Reshaping a nanobody against a cyclophilin-like domain

The target is a cyclophilin TM1367-like domain-containing protein from Nitrososphaerota, possibly just one domain of the full protein.

Target sequence: MVPVLLEFKGLGSVKAELVESLNPKTVAAILKSLPLESTAMRWGDEVYFEIPVSVGEENTKTVMEVGELAYWPPGRAIAIFFGPTPVSESGEPRAYSPCNPVGKVVEGIEVLKKVKSGMLVKLTKLREGA

Starting nanobody: QVQLVESGGGLVQAGGSLRLSCAASGIISSIHWMGWYRQAPGKERELVAGIFIGIGYPYYADSVKGRFTISRDNAKNTVYLQMNSLKPEDTAVYYCAALYDASGSEDYWGQGTQVTVSS

Structure prediction before any mutation:
Amino acid sequence: MVPVLLEFKGLGSVKAELVESLNPKTVAAILKSLPLESTAMRWGDEVYFEIPVSVGEENTKTVMEVGELAYWPPGRAIAIFFGPTPVSESGEPRAYSPCNPVGKVVEGIEVLKKVKSGMLVKLTKLREGA
Amino acid sequence: QVQLVESGGGLVQAGGSLRLSCAASGIISSIHWMGWYRQAPGKERELVAGIFIGIGYPYYADSVKGRFTISRDNAKNTVYLQMNSLKPEDTAVYYCAALYDASGSEDYWGQGTQVTVSS
Repeated sequence: MVPVLLEFKGLGSVKAELVESLNPKTVAAILKSLPLESTAMRWGDEVYFEIPVSVGEENTKTVMEVGELAYWPPGRAIAIFFGPTPVSESGEPRAYSPCNPVGKVVEGIEVLKKVKSGMLVKLTKLREGA
Repeated sequence: QVQLVESGGGLVQAGGSLRLSCAASGIISSIHWMGWYRQAPGKERELVAGIFIGIGYPYYADSVKGRFTISRDNAKNTVYLQMNSLKPEDTAVYYCAALYDASGSEDYWGQGTQVTVSS
């Protein structure tokens, strides 16, 4: 697991962990792109942002868990799910199309509920203690 | 700040086709997703089809896959819903919606257009 920090300028931070074993090619490509800055987009209870990574589908799913991070190949984006999206059927977090799971939020999920499209986001590795 | 105008609804016999249009106007630069919803009498409104405007990637509810096609014309800021092989259970008011994010998570809705499929 690789701890990372998402900083939403003027709003707050979210701590997450990238999990290499889920989608090792996708996570390796993301790690190589760090640190990165992007513009967040809000889509229901999902925040996504484009990253300088272009990988295809690896080990995908569509029904997510609250706090899950995934890479969305059509948008070349990291997406973070924290509740229903416009395509949800029963209030579950649901991706628009198959995504590669890459990790989970460990702290600060309430910040995501306040993110609006156009906010700047910075993604960096954390060097927190072992 | 966004206006959505639906057109193309009407009465059609089962097995027929209709094409719905949703034209967006106003401050549209922050619209990045548009969807078609429908609501039959006594039922909850349901998402039928949607599209991300920038990449043109469609979504369809299982009940309409293979029969309905969503498309876009970005030059005209319009999305279309081609509805083929219509069934009486497709009878509903069809609404266009856009997710507008410049000032927050706001959904904009059209007034709706009636689609009636007779047997």

Each chain is numbered sequentially, without an antibody numbering scheme. The target site combines the aromatic Trp43, Tyr48, Trp72 and Tyr96 with the nonpolar Met41, Pro74, Pro86 and Val87, and more polar residues such as Arg42, Ser97 and Ser117. The nanobody reaches it with all three binding loops, CDR1 to CDR3.

Every structure and binding outcome here comes from computation, not experiment. Each candidate is compared with the template, the best design up to that point.

The first candidate, H32Y+S105N, is predicted to be harmful. In the template, His32 of CDR1 rests against target Met41 and hydrogen-bonds to the Arg42 backbone, while Ser105 of CDR3 has no lasting contact. The candidate has no reliable placement, so neither change can be singled out.

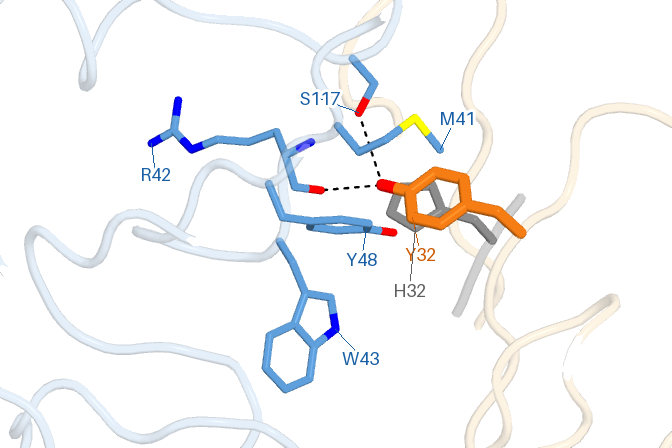
H32Y beside target Met41, Arg42, Trp43, Tyr48 and Ser117, with the old side chain gray, the new one orange and the target blue. Throughout, dashed lines are the polar contacts of just the one model drawn; a bond that most other predictions lack is treated as absent in the text.

W33V+I51Y is expected to reduce affinity sharply. Trp33 in CDR1 lies against target Trp43 and Pro86, whereas Ile51 in CDR2 only grazes target Tyr96. The new binding geometry is uncertain, but a small valine plausibly cannot cover the surface that tryptophan does.

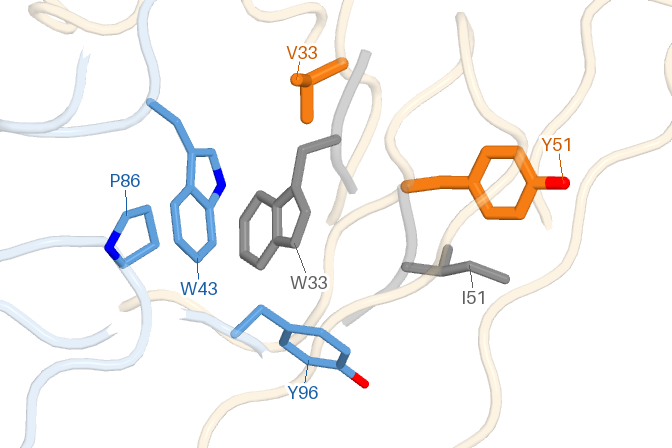
W33V and I51Y with target Trp43, Pro86 and Tyr96.

H32Y+I51Y+Y100A+A102D is computed to be strongly favorable, and becomes the template. Tyr32 keeps the histidine's contacts, leans on target Arg42 and Ser117, and hydrogen-bonds to Ser117, as suits a longer ring tipped with a hydroxyl. Tyr51 remains marginal, as do Ala100 and Asp102 in CDR3. Elsewhere, binder Tyr57 gains a hydrogen bond to target Ser97, while binder Gly50 loses its backbone bond to target Tyr96. Tyr32 shows the clearest local gain, but it also appeared in the first candidate, so the credit belongs to the combination.

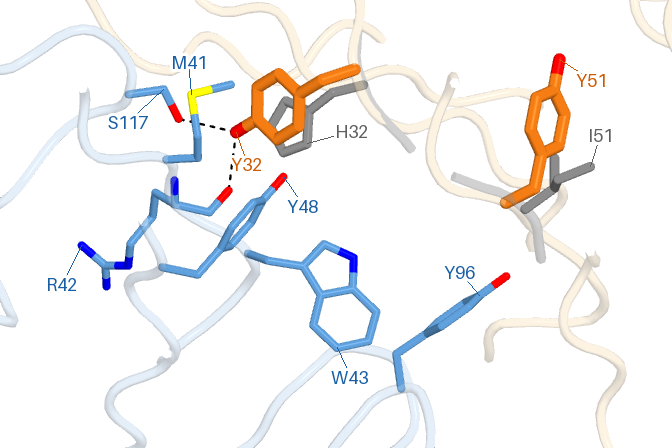
H32Y and I51Y with target Met41, Arg42, Trp43, Tyr48, Tyr96 and Ser117.

Y59W+D101A is expected to enhance affinity, and both changes carry forward. Trp59 in CDR2 touches target Val87 and Tyr96 and bonds to Tyr96 through its backbone, just as tyrosine did. Ala101 in CDR3 likewise keeps the aspartate's neighbors, target Met41 and Ser117, and the binder's Gly50 bond returns. A broader ring may cover the nonpolar patch better, and alanine may avoid the cost of partly burying a charge.

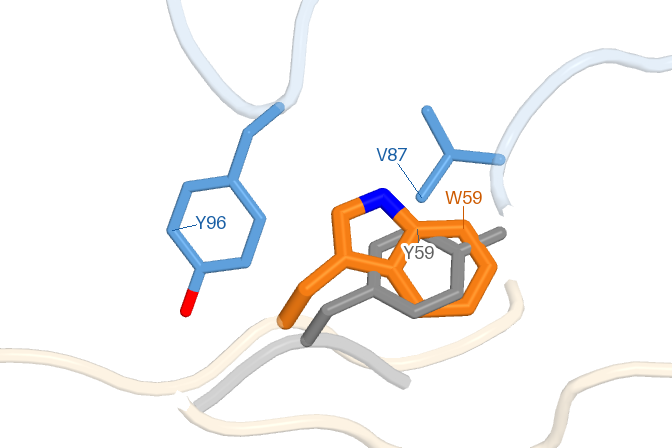
Y59W with target Val87 and Tyr96.

Next comes S29F+Y51I+W59Y+L99E, predicted to be very harmful. Binder position 29 stays off the interface, and the reversions at 51 and 59 keep the same partners. In CDR3, however, Leu99 rested on target Trp43, and Glu99 merely brushes Arg42. A carboxylate is a poor substitute for a hydrophobic contact, which may explain part of the drop. Binder Tyr32 also loses its packing with Arg42, and binder Ser105 its hydrogen bond to the target Ser117 backbone.

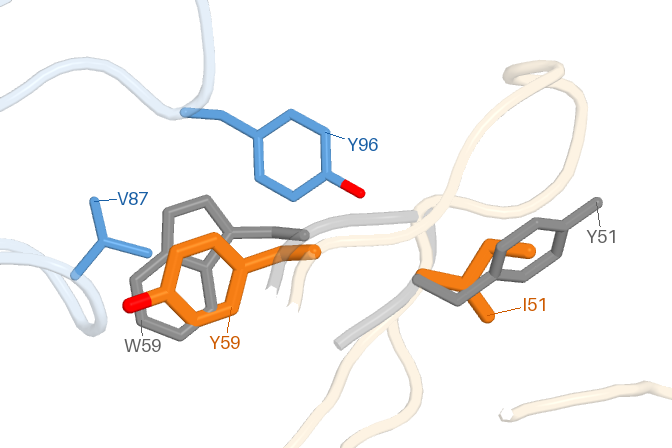
W59Y and Y51I with target Val87 and Tyr96.

L99F+S105N is computed to be unfavorable. Phe99 keeps the leucine's contact with target Trp43 and extends to Pro86, but Asn105 gives up the serine's bond to the target Ser117 backbone. Added contact surface does not guarantee a better design.

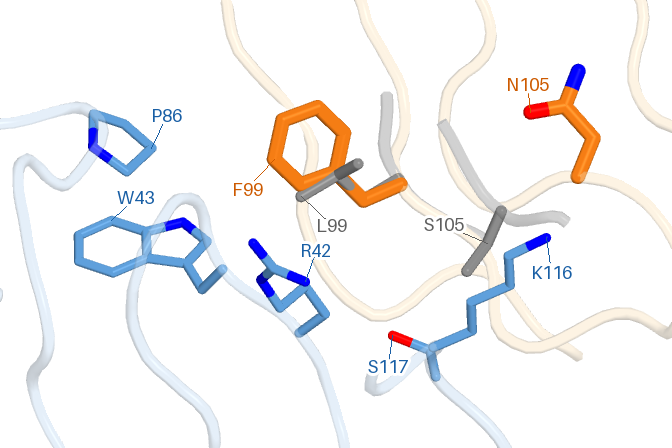
L99F and S105N with target Arg42, Trp43, Pro86, Lys116 and Ser117.

With F52Y+P58Y+W59L+A101S, affinity is expected to fall steeply. The template's Phe52, in CDR2, nestles among target Trp43, Tyr48, Trp72 and Tyr96, where an added hydroxyl might lack room or a partner. Leucine also removes the ring at binder position 59, while Pro58 and Ala101 had smaller roles. The complex is too uncertain to separate these effects.

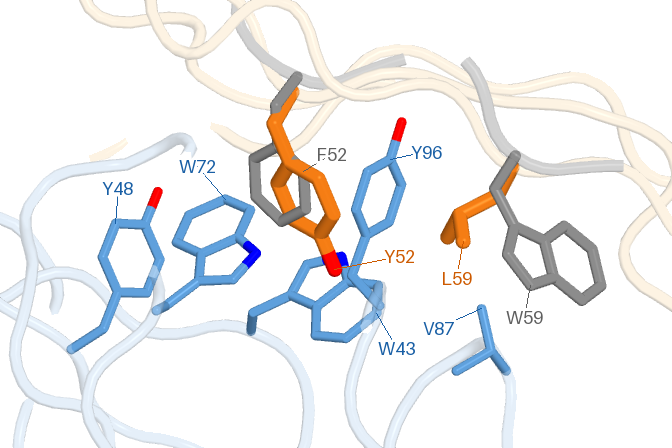
F52Y and W59L, overlaid on the template's pose, with target Trp43, Tyr48, Trp72, Val87 and Tyr96.

The candidate F52V+Y57H+W59Y+L99Y is computed to be highly unfavorable. Val52 still meets target Trp72 and Tyr96 but no longer reaches Trp43 or Tyr48. His57 loses the tyrosine's contact and hydrogen bond with target Ser97, Tyr59 keeps its partners, and the binder's Ser105 bond disappears. Tyr99 adds contacts with target Arg42 and Pro86 and a bond to the Gly44 backbone, apparently too little to offset the smaller CDR2 side chains.

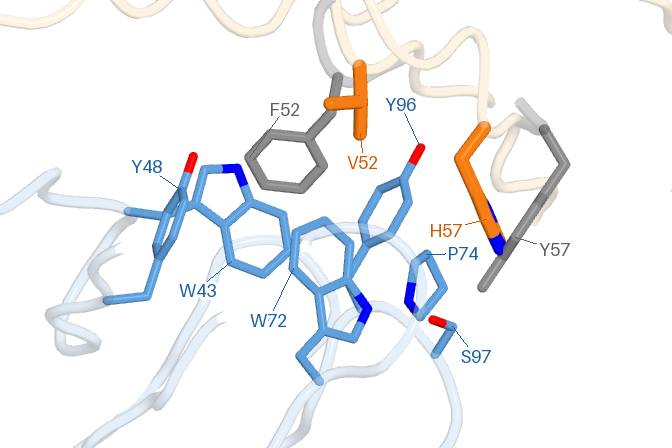
Y57H and F52V with target Trp43, Tyr48, Trp72, Pro74, Tyr96 and Ser97.

Y32R+Y51I+W59Y+A101D is predicted to be severely harmful. It undoes three earlier changes and replaces binder Tyr32, which engaged target Met41, Arg42 and Ser117, with a flexible, positive side chain. Repulsion from Arg42 is conceivable, but no dependable arrangement emerges to show it.

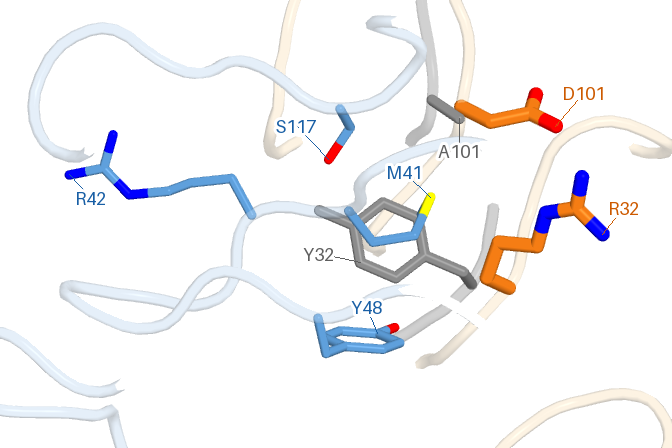
Y32R and A101D with target Met41, Arg42, Tyr48 and Ser117.

W59Y+L99F is expected to reduce affinity greatly. Tyr59 retains target Val87 and Tyr96, Phe99 again adds Pro86, and the nanobody's framework Leu47 gains Val87, while its Gly50 bond to Tyr96 is lost. These modest shifts do not explain so large a drop, though it fits a preference for tryptophan at 59.

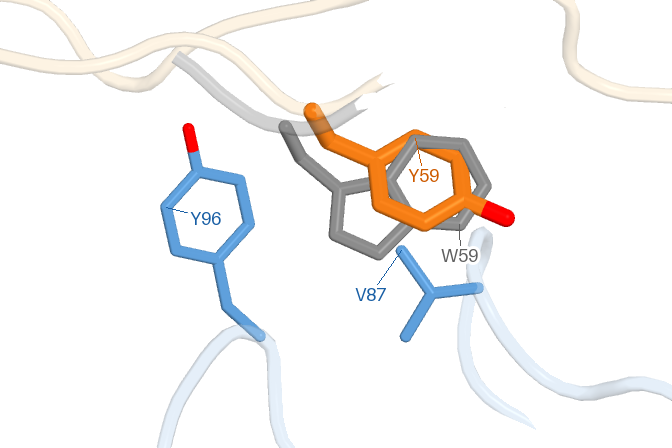
W59Y with target Val87 and Tyr96.

For F52N+S105V, the computed result is very unfavorable. A small polar amide replaces the binder ring that sat in the target's aromatic cluster, and valine removes the hydroxyl from a residue that bonded to target Ser117. The nanobody cannot be placed with confidence. Each substitution of Phe52 has now accompanied a large predicted loss, though never on its own.

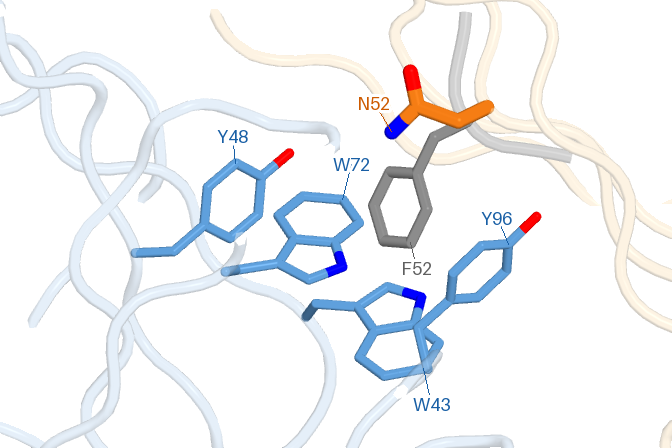
F52N, overlaid on the template's pose, with target Trp43, Tyr48, Trp72 and Tyr96.

I28T+S105N is predicted to be harmless but no improvement, so the template stays. Position 28 in CDR1 has no stable contact either way. This time Asn105 keeps the bond to the target Ser117 backbone and lies against Lys116 and Ser117, while binder Tyr32 loses its Arg42 packing and the Gly50 bond lapses. Gains and losses may simply cancel.

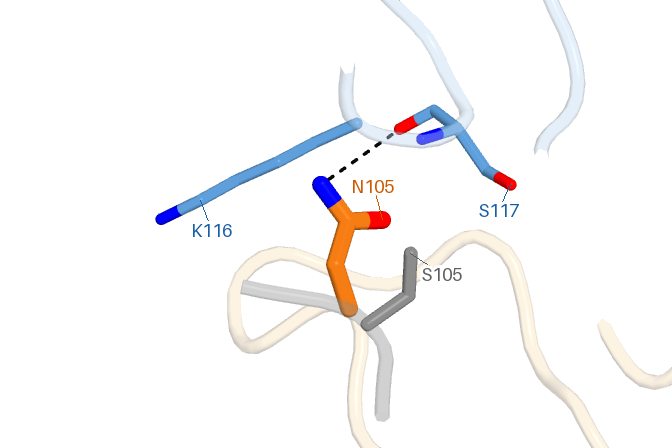
S105N with target Lys116 and Ser117.

L99F+D107P is predicted to be helpful and becomes the template. Where leucine met only target Trp43, Phe99 now spans Arg42, Trp43, Gly44 and Pro86. Binder Tyr32 gains target Tyr48, and binder Asp102 forms a backbone-to-backbone bond with target Ser117, though the Ser105 bond and Ala101's contact with Met41 are lost. Position 107 in CDR3 makes no persistent contact before or after. Since Phe99 fared poorly with other partners, the rigid proline may shape the loop to accommodate it.

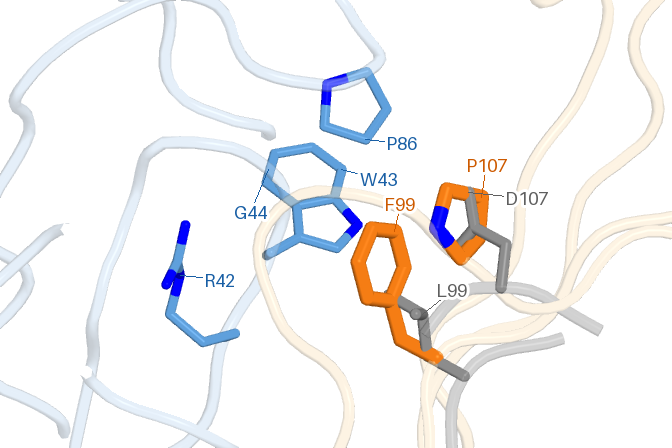
L99F and D107P with target Arg42, Trp43, Gly44 and Pro86.

G104S+S105N is expected to leave affinity about the same and is not adopted. Ser104 in CDR3 skims the target around Arg42 and Val115, much as glycine did. Asn105 settles against target Gly44, which the serine only grazed and binder Phe99 now leaves. This edge seems to tolerate small polar side chains.

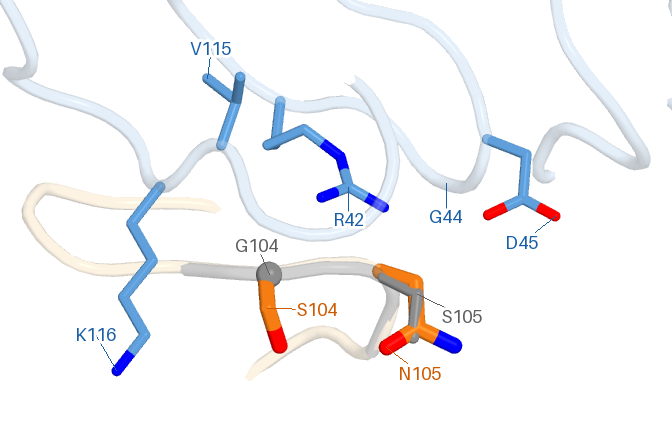
S105N and G104S with target Arg42, Gly44, Asp45, Val115 and Lys116.

A100Y+G104Y is computed to be unfavorable. Binder position 100 still only brushes target Ser117, but Tyr104 reaches target Lys114, Val115 and Lys116. Binder Asp102 gains a salt bridge to Lys116, and Ser105 takes over target Gly44 from Phe99. The mostly richer contacts do not account for the decline; bulky rings may strain the loop.

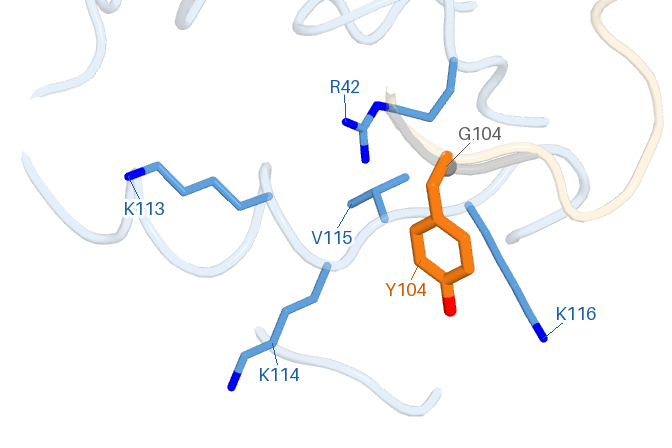
G104Y with target Arg42, Lys113, Lys114, Val115 and Lys116.

Y32R+A101D+D102A+P107L is expected to reduce affinity substantially. Arg32 keeps only target Met41, losing Arg42, Tyr48, Ser117 and the tyrosine's hydrogen bonds. Asp101 drifts off the target, and Leu107 makes no regular contact. Ala102 preserves its backbone bond to target Ser117, which does not need the aspartate. Binder Gly104 gains a backbone bond to target Gly44, but Ser103 loses its own to Ser117 and Phe99 leaves Arg42. Losing the ring at 32 probably contributes.

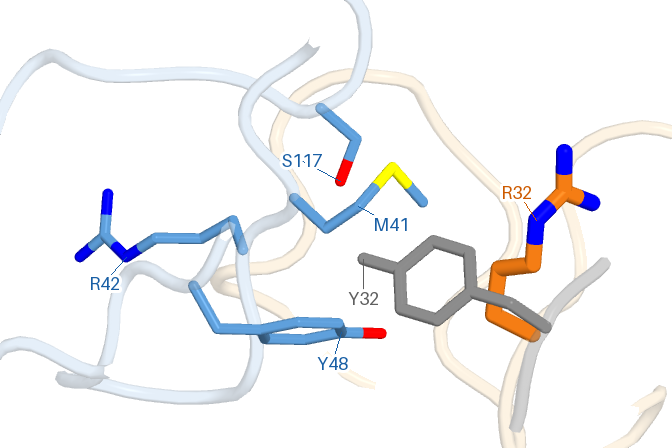
Y32R with target Met41, Arg42, Tyr48 and Ser117.

The best design overall carries H32Y+I51Y+Y59W+L99F+Y100A+D101A+A102D+D107P. It has a confidently modelled interface and is expected to bind far better than the starting nanobody.

Final sequence: QVQLVESGGGLVQAGGSLRLSCAASGIISSIYWMGWYRQAPGKERELVAGYFIGIGYPWYADSVKGRFTISRDNAKNTVYLQMNSLKPEDTAVYYCAAFAADSGSEPYWGQGTQVTVSS

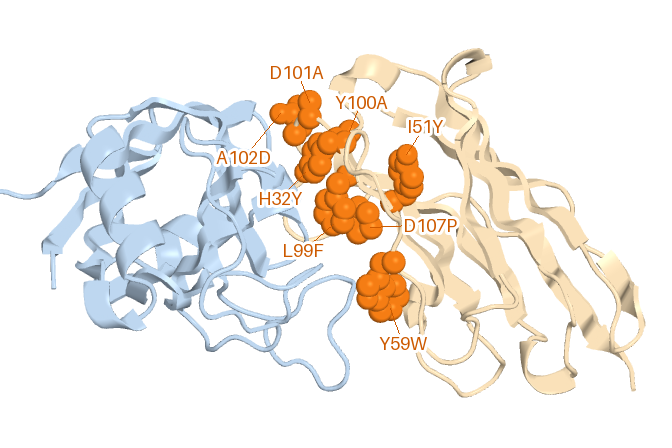
The final complex, with the target pale blue, the binder pale orange and side chains that differ from the start as orange spheres.

The predictions favor a largely aromatic binding face, although every preference is inferred from grouped changes. They point to binder Phe52 in the target's Trp43, Tyr48, Trp72 and Tyr96 cluster, with binder Trp33 over Trp43 and Pro86. Binder Tyr32 and Tyr57 combine ring contacts with hydrogen bonds to target Ser117 and Ser97 respectively, and binder Trp59 covers target Val87 and Tyr96. Binder position 99 suits a hydrophobic residue, with phenylalanine favored alongside Pro107. Small side chains suit binder positions 100, 101 and 104, and the backbone at 102 and 103 holds target Ser117.

The predictions argue against smaller or more polar side chains at binder position 52, shrinking 33, 57 or 59, arginine at 32, acidic residues at 99 or 101, and tyrosines together at 100 and 104.